The target is a YqeG family HAD IIIA-type phosphatase from Eubacteriales.

Target sequence: MSFKLFPKEYYDSTYSINFEKYYKLGYRGIIFDIDNTLVPHDAMHDDRSRELFKRLKSIGYKICFVSNNDEPRVKEFNEEVGGYYVYKADKPKKQGYLKAIKKMKTNRETTLFVGDQLFTDIWGANNAGIHCILVKPVDKEIKFYINLKRILEYPIKKVYLINHKLKTK

Starting minibinder sequence: MTEKEEKEKIKEEAAKELLKDVKEGYKLDTIEGLEKFRKKLYKKIKSSKNKYKKEALEEFLYLTQASLNILKAAQ

The predicted pose of the binder on its target:
Amino acid sequence: MSFKLFPKEYYDSTYSINFEKYYKLGYRGIIFDIDNTLVPHDAMHDDRSRELFKRLKSIGYKICFVSNNDEPRVKEFNEEVGGYYVYKADKPKKQGYLKAIKKMKTNRETTLFVGDQLFTDIWGANNAGIHCILVKPVDKEIKFYINLKRILEYPIKKVYLINHKLKTK
Amino acid sequence: MTEKEEKEKIKEEAAKELLKDVKEGYKLDTIEGLEKFRKKLYKKIKSSKNKYKKEALEEFLYLTQASLNILKAAQ
């Protein structure tokens, strides 16, 4: 049973995902959340993120950032990558994800999503019918609002892990 | 202070208040704890006059209910 809050996969880090494998499976576009998926909140690229995007582009991926943040943050982050972006995407609504697919000229079956929050990132990707990958947040939350959301979503993550261990047996 | 800054400050204060309650005994990884927290949220929403605070509380209520539904279904 596919639940709208369950990811397809769960990794410890964006940087541990074998994106070459997905490319061989036919994926051609990747949508990324930025904050706590790639870098800490409000941080710019570090050596890891720069190397990741250099590698993804050399493989042949189209890249789009989809963020609920304001345009200056999202645009500036994308400038080093040269991909596409959607700001104020209003996740978990599907429209921002569908806009990203259109910009990349991919489709739902050839697009990956990577994000760190169930109640915005994963829920939105499932609403859009996209293969979604959950990662652990890069850094601890200092915002009380986000921290409480992560506490409330923890039981969902726990049930997901149990269900997926049972399925793989 | 801009409208965006006021909204963010009010949402942060609401979350900070609720996190105090979590520290004082709500076990939000249990059905009982989530049900108690849901009742607290209903009361706070009913008494709230500020639209940004009410919006934040309603989001937490929605998320609390989602976690309850999943935990109950997993029993």

All structures here are computer models, and the effects on binding are predicted from them rather than measured.

## E59→D

Once E59→D is in place, the binder is predicted to bind about as before. In the starting design, our first reference, E59 on helix 3 lies against target Y145, hydrogen-bonds to it and forms a salt bridge with target K149. The shorter aspartate keeps only the hydrogen bond, which suggests that the salt bridge adds little. The reference is unchanged.

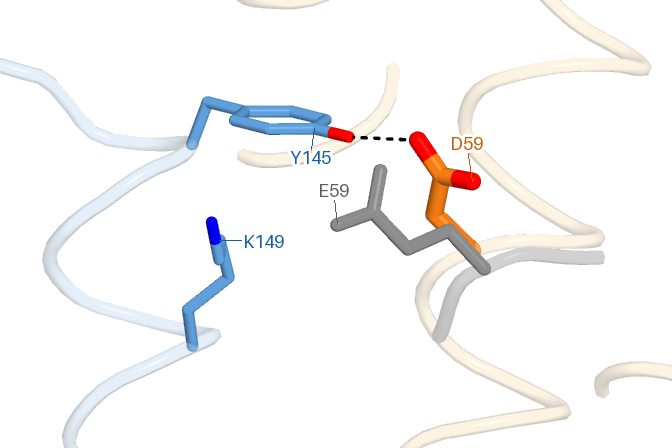
E59→D beside target Y145 and K149, with the old side chain gray, the new one orange and target residues blue. The close-ups each come from a single predicted structure, whose polar contacts are dashed; only those that persist from model to model count as bonds in the text.

## K4→A

Put simply, K4→A is expected to leave the binder sticking about as well as the reference. On helix 1, K4 forms a salt bridge with target D70, whereas alanine makes no lasting contact. This charge pair also seems dispensable, and the mutation is not kept.

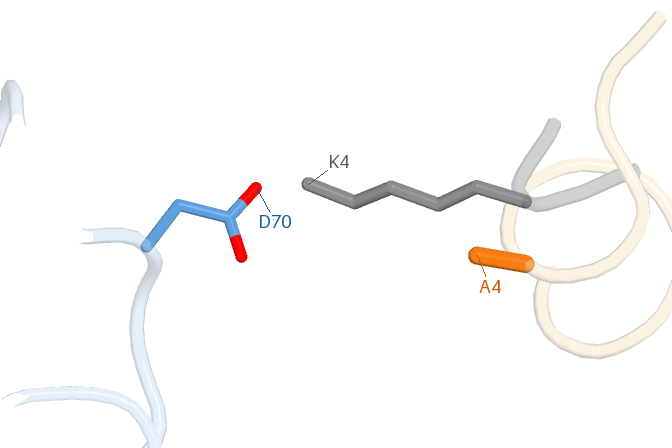
K4→A near target D70.

## L63→Q

Grafting L63→Q onto the reference improves its predicted grip. On helix 3, glutamine keeps leucine's contacts with target F119 and L152 but loses that with K149. Binder F60 also leaves K149, while binder I70 gains target L5. The helix may settle differently around a polar side chain, though the contacts give no clear explanation. This mutant becomes the reference.

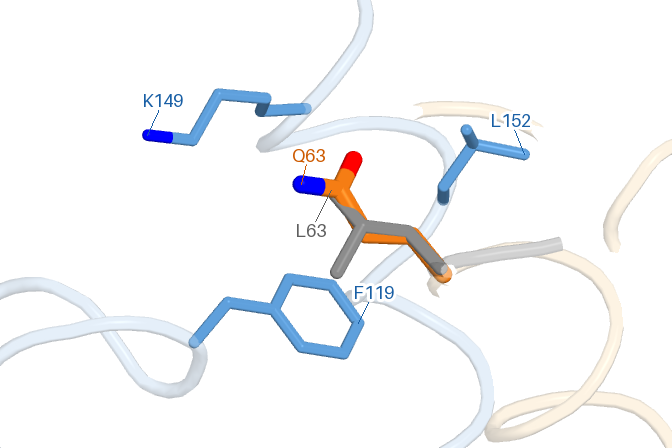
L63→Q with target F119, K149 and L152.

## L34→A/F37→L

With L34→A/F37→L in place, the binder is predicted to bind more loosely. On helix 2, L34 only grazes target L152 and P155, while F37 rests against target L148 and L152. In the mutant, A34 has no stable contact and L37 just brushes L152.

Binder E8 gains target Y145, but binder F60 and Q63 lose target L152, and I70 loses target L5. Less hydrophobic bulk probably thins the packing, though neither mutation can be blamed alone. The reference stands.

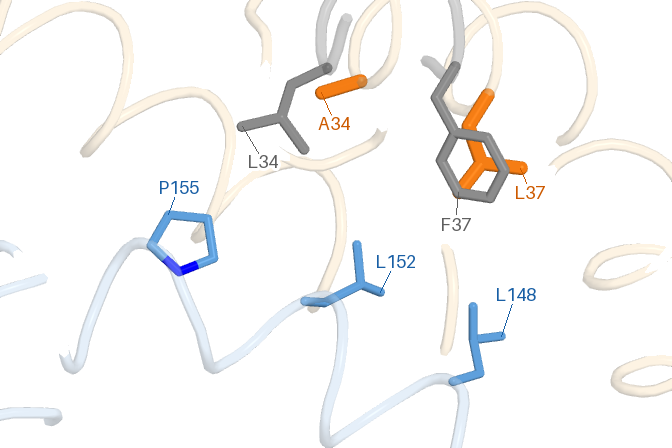
L34→A/F37→L with target L148, L152 and P155.

## E12→A/F37→L

In short, E12→A/F37→L is predicted to make the binder stick far less tightly. In the reference, E12 on helix 1 lies against target K143 and F144 and hydrogen-bonds to the backbone of F144 and Y145. An alanine side chain cannot make those bonds, and leucine removes the ring at position 37. Either loss could matter, but the mutant has no reliable modelled placement to inspect. It is discarded.

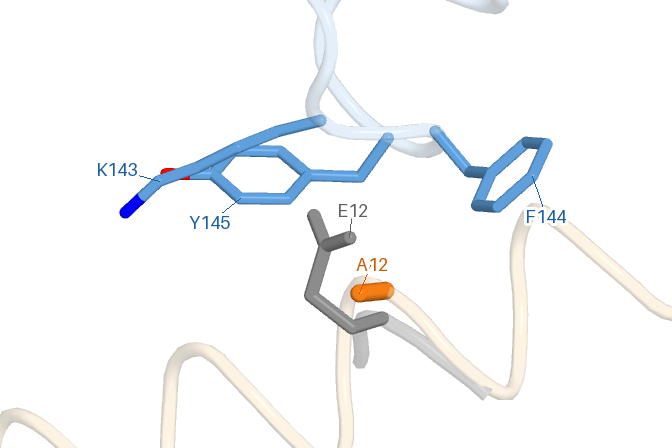
E12→A with target K143, F144 and Y145.

## E12→Y

Introducing E12→Y into the reference loosens its predicted grip. Tyrosine still touches target F144 but gives up K143 and the backbone hydrogen bonds. Binder F37 and F60 also lose target L152, and I70 loses target F6. An aromatic ring appears to be a poor substitute for a carboxylate that can accept bonds from backbone NH groups, so E12 stays.

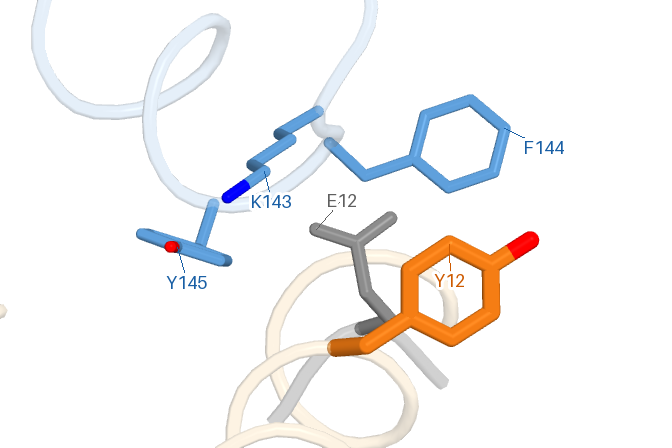
E12→Y beside target K143, F144 and Y145.

## I70→K

Once it carries I70→K, the binder is expected to bind far more loosely. I70 on helix 3 sits in a mostly nonpolar patch formed by target S2, L5, F6, I156 and V159. Lysine keeps F6, I156 and V159, trading S2 and L5 for target F3. Contact persists, so the likely cost is placing a charge among hydrophobic side chains. I70 is retained.

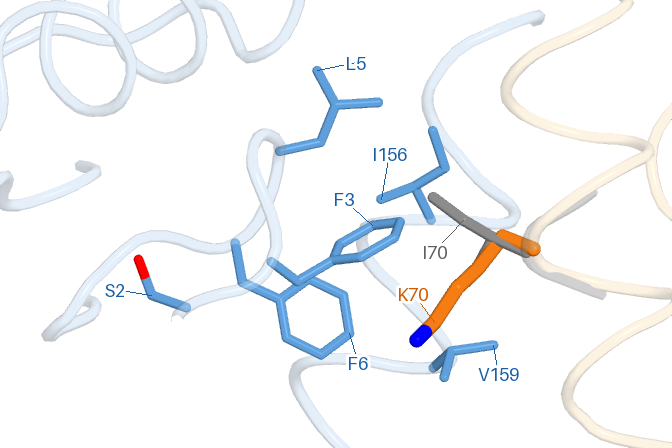
I70→K among target S2, F3, L5, F6, I156 and V159.

## E12→V/E59→Y

The prediction for E12→V/E59→Y is a binder that sticks far less tightly. Valine cannot reproduce E12's hydrogen bonds to the backbone of target F144 and Y145, and a bulky ring replaces E59, which bonds to target Y145 in the reference. The mutant cannot be positioned with confidence, so its contacts and each mutation's share are unknown. Neither is kept.

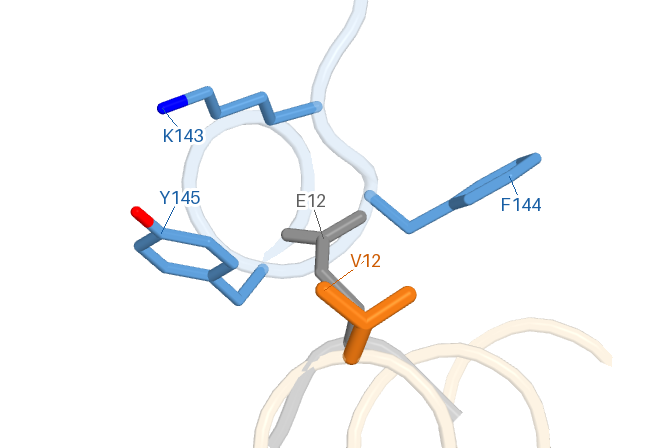
E12→V with target K143, F144 and Y145.

## K4→Y/Q63→N

Grafting K4→Y/Q63→N onto the reference strengthens its computed grip. In place of lysine's salt bridge to target D70, Y4 lies against target N69, D70 and K88 and hydrogen-bonds to N69. The shorter N63 keeps target F119 but releases L152, and binder F60 regains target K149. Tyrosine's broader footprint is a plausible source of the gain, although neither mutation is tested alone. Both enter the reference.

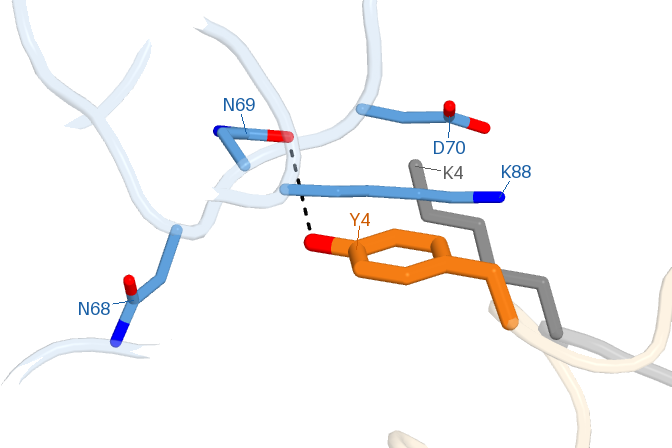
K4→Y near target N68, N69, D70 and K88, with the old binder laid onto the new pose.

## E12→D

With E12→D in place, predicted binding is much as before. Aspartate preserves the contacts with target K143 and F144 and the backbone bonds to F144 and Y145. It no longer packs against Y145, and binder F60 loses target K149. Set beside E12→Y, this suggests that the carboxylate matters more than the side chain's length. The reference keeps E12.

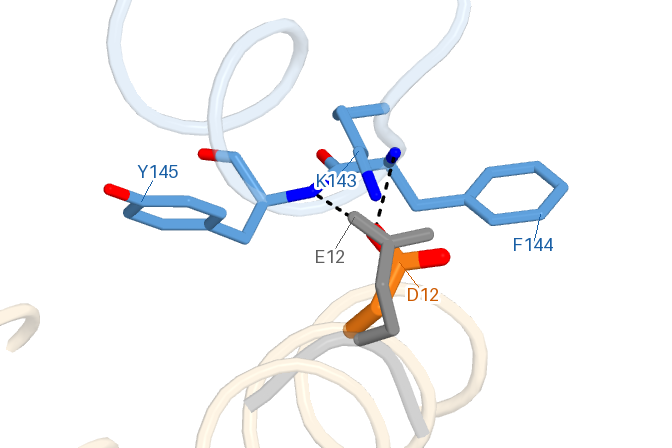
E12→D beside target K143, F144 and Y145.

## K16→W/F37→L

Put simply, K16→W/F37→L makes the modelled binder stick far less tightly. On helix 1, W16 touches target F144 as lysine does, while L37 loses target L148 and only skims L152. Binder E8 gains a salt bridge to target K143, but Y4 loses its hydrogen bond to target N69, E12 its bond to the target Y145 backbone, and F60 its contact with target K149. The disturbance seems to spread across the interface, and either mutation could contribute. Both are dropped.

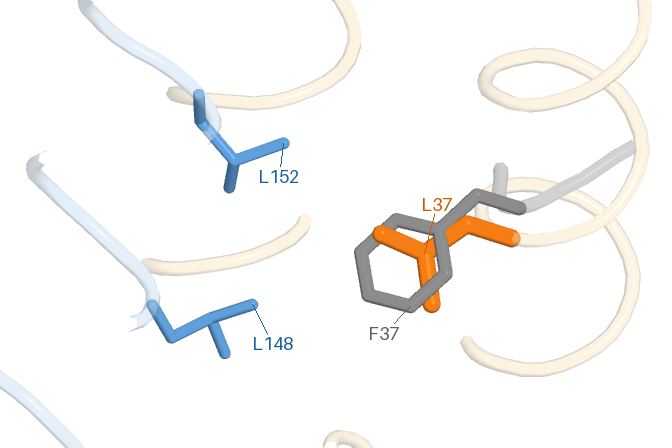
F37→L with target L148 and L152.

## K16→L/F37→V

Adding K16→L/F37→V to the reference greatly weakens its predicted grip. Leucine removes a charge beside target F144, and valine is probably too short to reach across target L148 and L152 as F37 does. No trustworthy bound arrangement emerges to check this, and the reference stands.

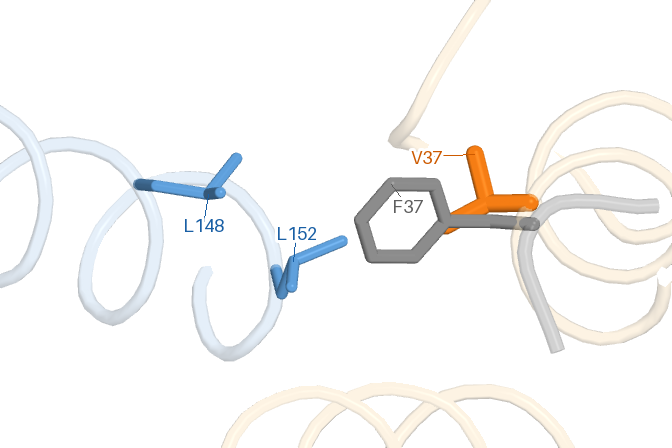
F37→V with target L148 and L152.

## E12→R/E59→K

Once E12→R/E59→K is introduced, the binder is predicted to bind far more loosely. R12 touches only target Y145, without the backbone bonds, and K59 loses glutamate's salt bridge to target K149 with no steady replacement. Binder Y4 gains target N68 but loses its bond to N69, while binder A15 and L19 lose target F144 and L148, respectively. Positive charges probably sit poorly near target K143 and K149. Both glutamates stay.

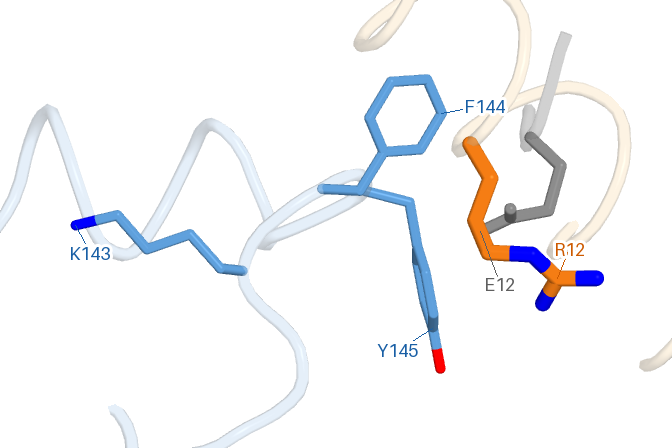
E12→R with target K143, F144 and Y145.

## K11→R/A66→I

In brief, K11→R/A66→I is expected to make the binder stick less tightly. On helix 1, R11 keeps lysine's contact with target Y145 and adds a hydrogen bond to it. On helix 3, A66 touches target W123, and isoleucine also reaches target L5 and F119. These contacts do not explain the decline, a reminder that touching more of the target need not help. The reference is unchanged.

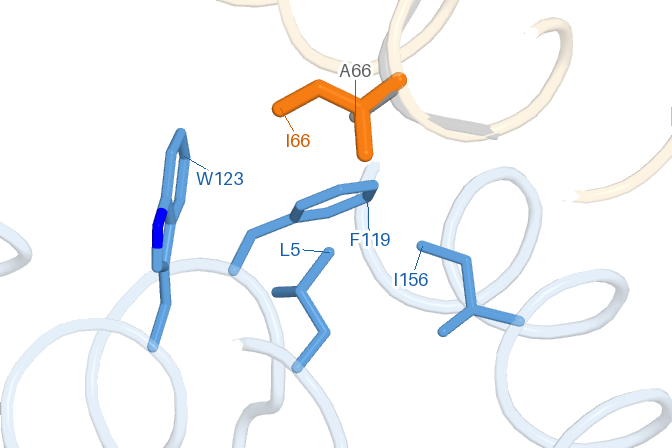
A66→I among target L5, F119, W123 and I156.

## A15→N/F60→E

Grafting A15→N/F60→E onto the reference sharply loosens its predicted grip. In the reference, the small A15 on helix 1 fits against target F144 and Y145, and F60 on helix 3 covers target Y145, L148 and K149. Asparagine may crowd the first site, while glutamate puts a charge against largely nonpolar surface. The mutant's placement is too uncertain to confirm either idea, and it is set aside.

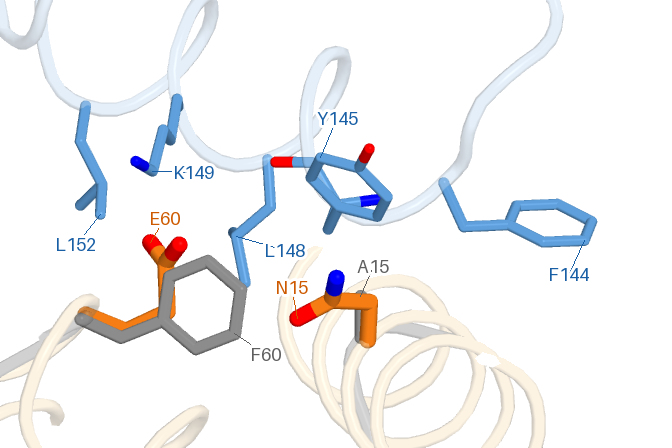
A15→N/F60→E with target F144, Y145, L148, K149 and L152, the mutant laid onto the earlier design's pose.

## S67→T

With S67→T in place, the binder is predicted to bind more tightly. On helix 3, threonine keeps serine's hydrogen bond to the backbone of target L152 and its contact with I156, and also meets target P155. The extra methyl group probably adds nonpolar packing while the hydroxyl does the same job as before. This mutant becomes the reference.

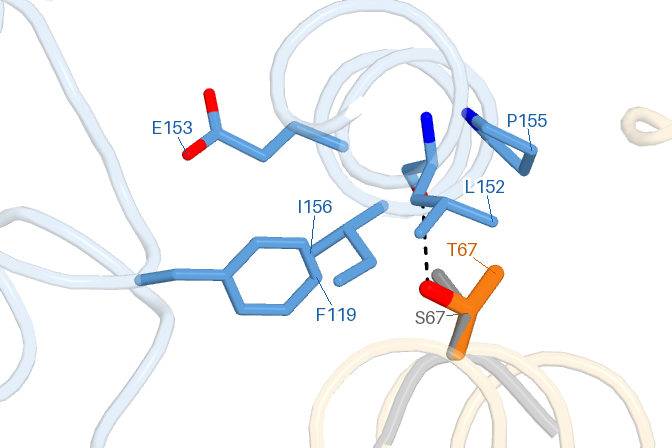
S67→T among target F119, L152, E153, P155 and I156.

## I70→E

Put simply, I70→E is predicted to make the binder stick far less tightly. Isoleucine nestles against target S2, L5, I156 and V159, whereas the glutamate mutant finds no dependable placement. Since lysine also fares badly here, the patch appears to disfavor charge of either sign. I70 stays.

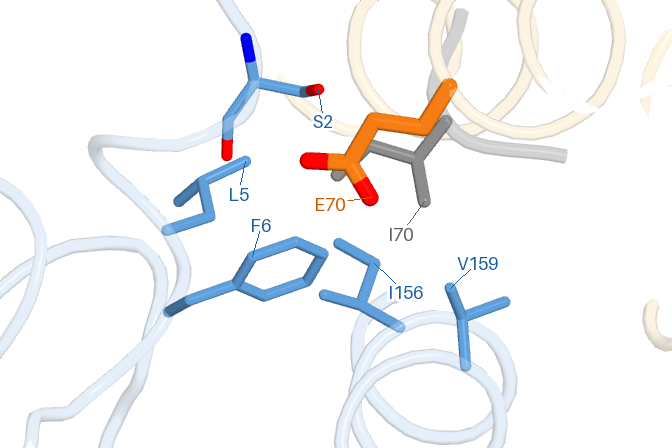
I70→E with target S2, L5, F6, I156 and V159, the mutant laid onto the earlier design's pose.

## The resulting design

The best design carries K4→Y/L63→N/S67→T, with position 63 reached by way of glutamine. It is predicted to bind far better than the starting design, and its interface is modelled with confidence.

Final sequence: MTEYEEKEKIKEEAAKELLKDVKEGYKLDTIEGLEKFRKKLYKKIKSSKNKYKKEALEEFLYNTQATLNILKAAQ

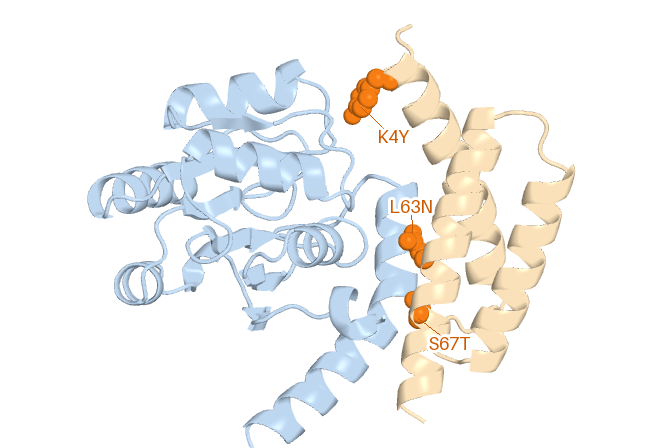
The whole final complex, with the target pale blue, the binder pale orange and side chains that differ from the start as orange spheres.

The predictions favor a binder that covers the target's helical surface from F144 to V159 with nonpolar side chains. Binder A15, L18, L19, F37 and F60 together meet target F144, Y145, L148 and L152. Every mutant that replaces A15, F37 or F60 fares worse, so a small residue at 15 and aromatic rings at 37 and 60 are the safer choices, although none is changed alone. Binder position 70 favors hydrophobic isoleucine over either charge.

Among the binder's polar positions, the models favor a carboxylate at 12, from E or D, to bond with the backbone of target F144 and Y145. At 67 they favor threonine, which combines a backbone bond with packing. Glutamine outperforms leucine at 63, beside target F119, and asparagine there paired with tyrosine at 4, on the target's loops, does better still.

The starting salt bridges from binder K4 and E59 can each be given up at little predicted cost. The changes to avoid are removing the carboxylate at 12, putting a charge at 70, shrinking the aromatic cover over target L148 and L152, and enlarging side chains merely to add contacts.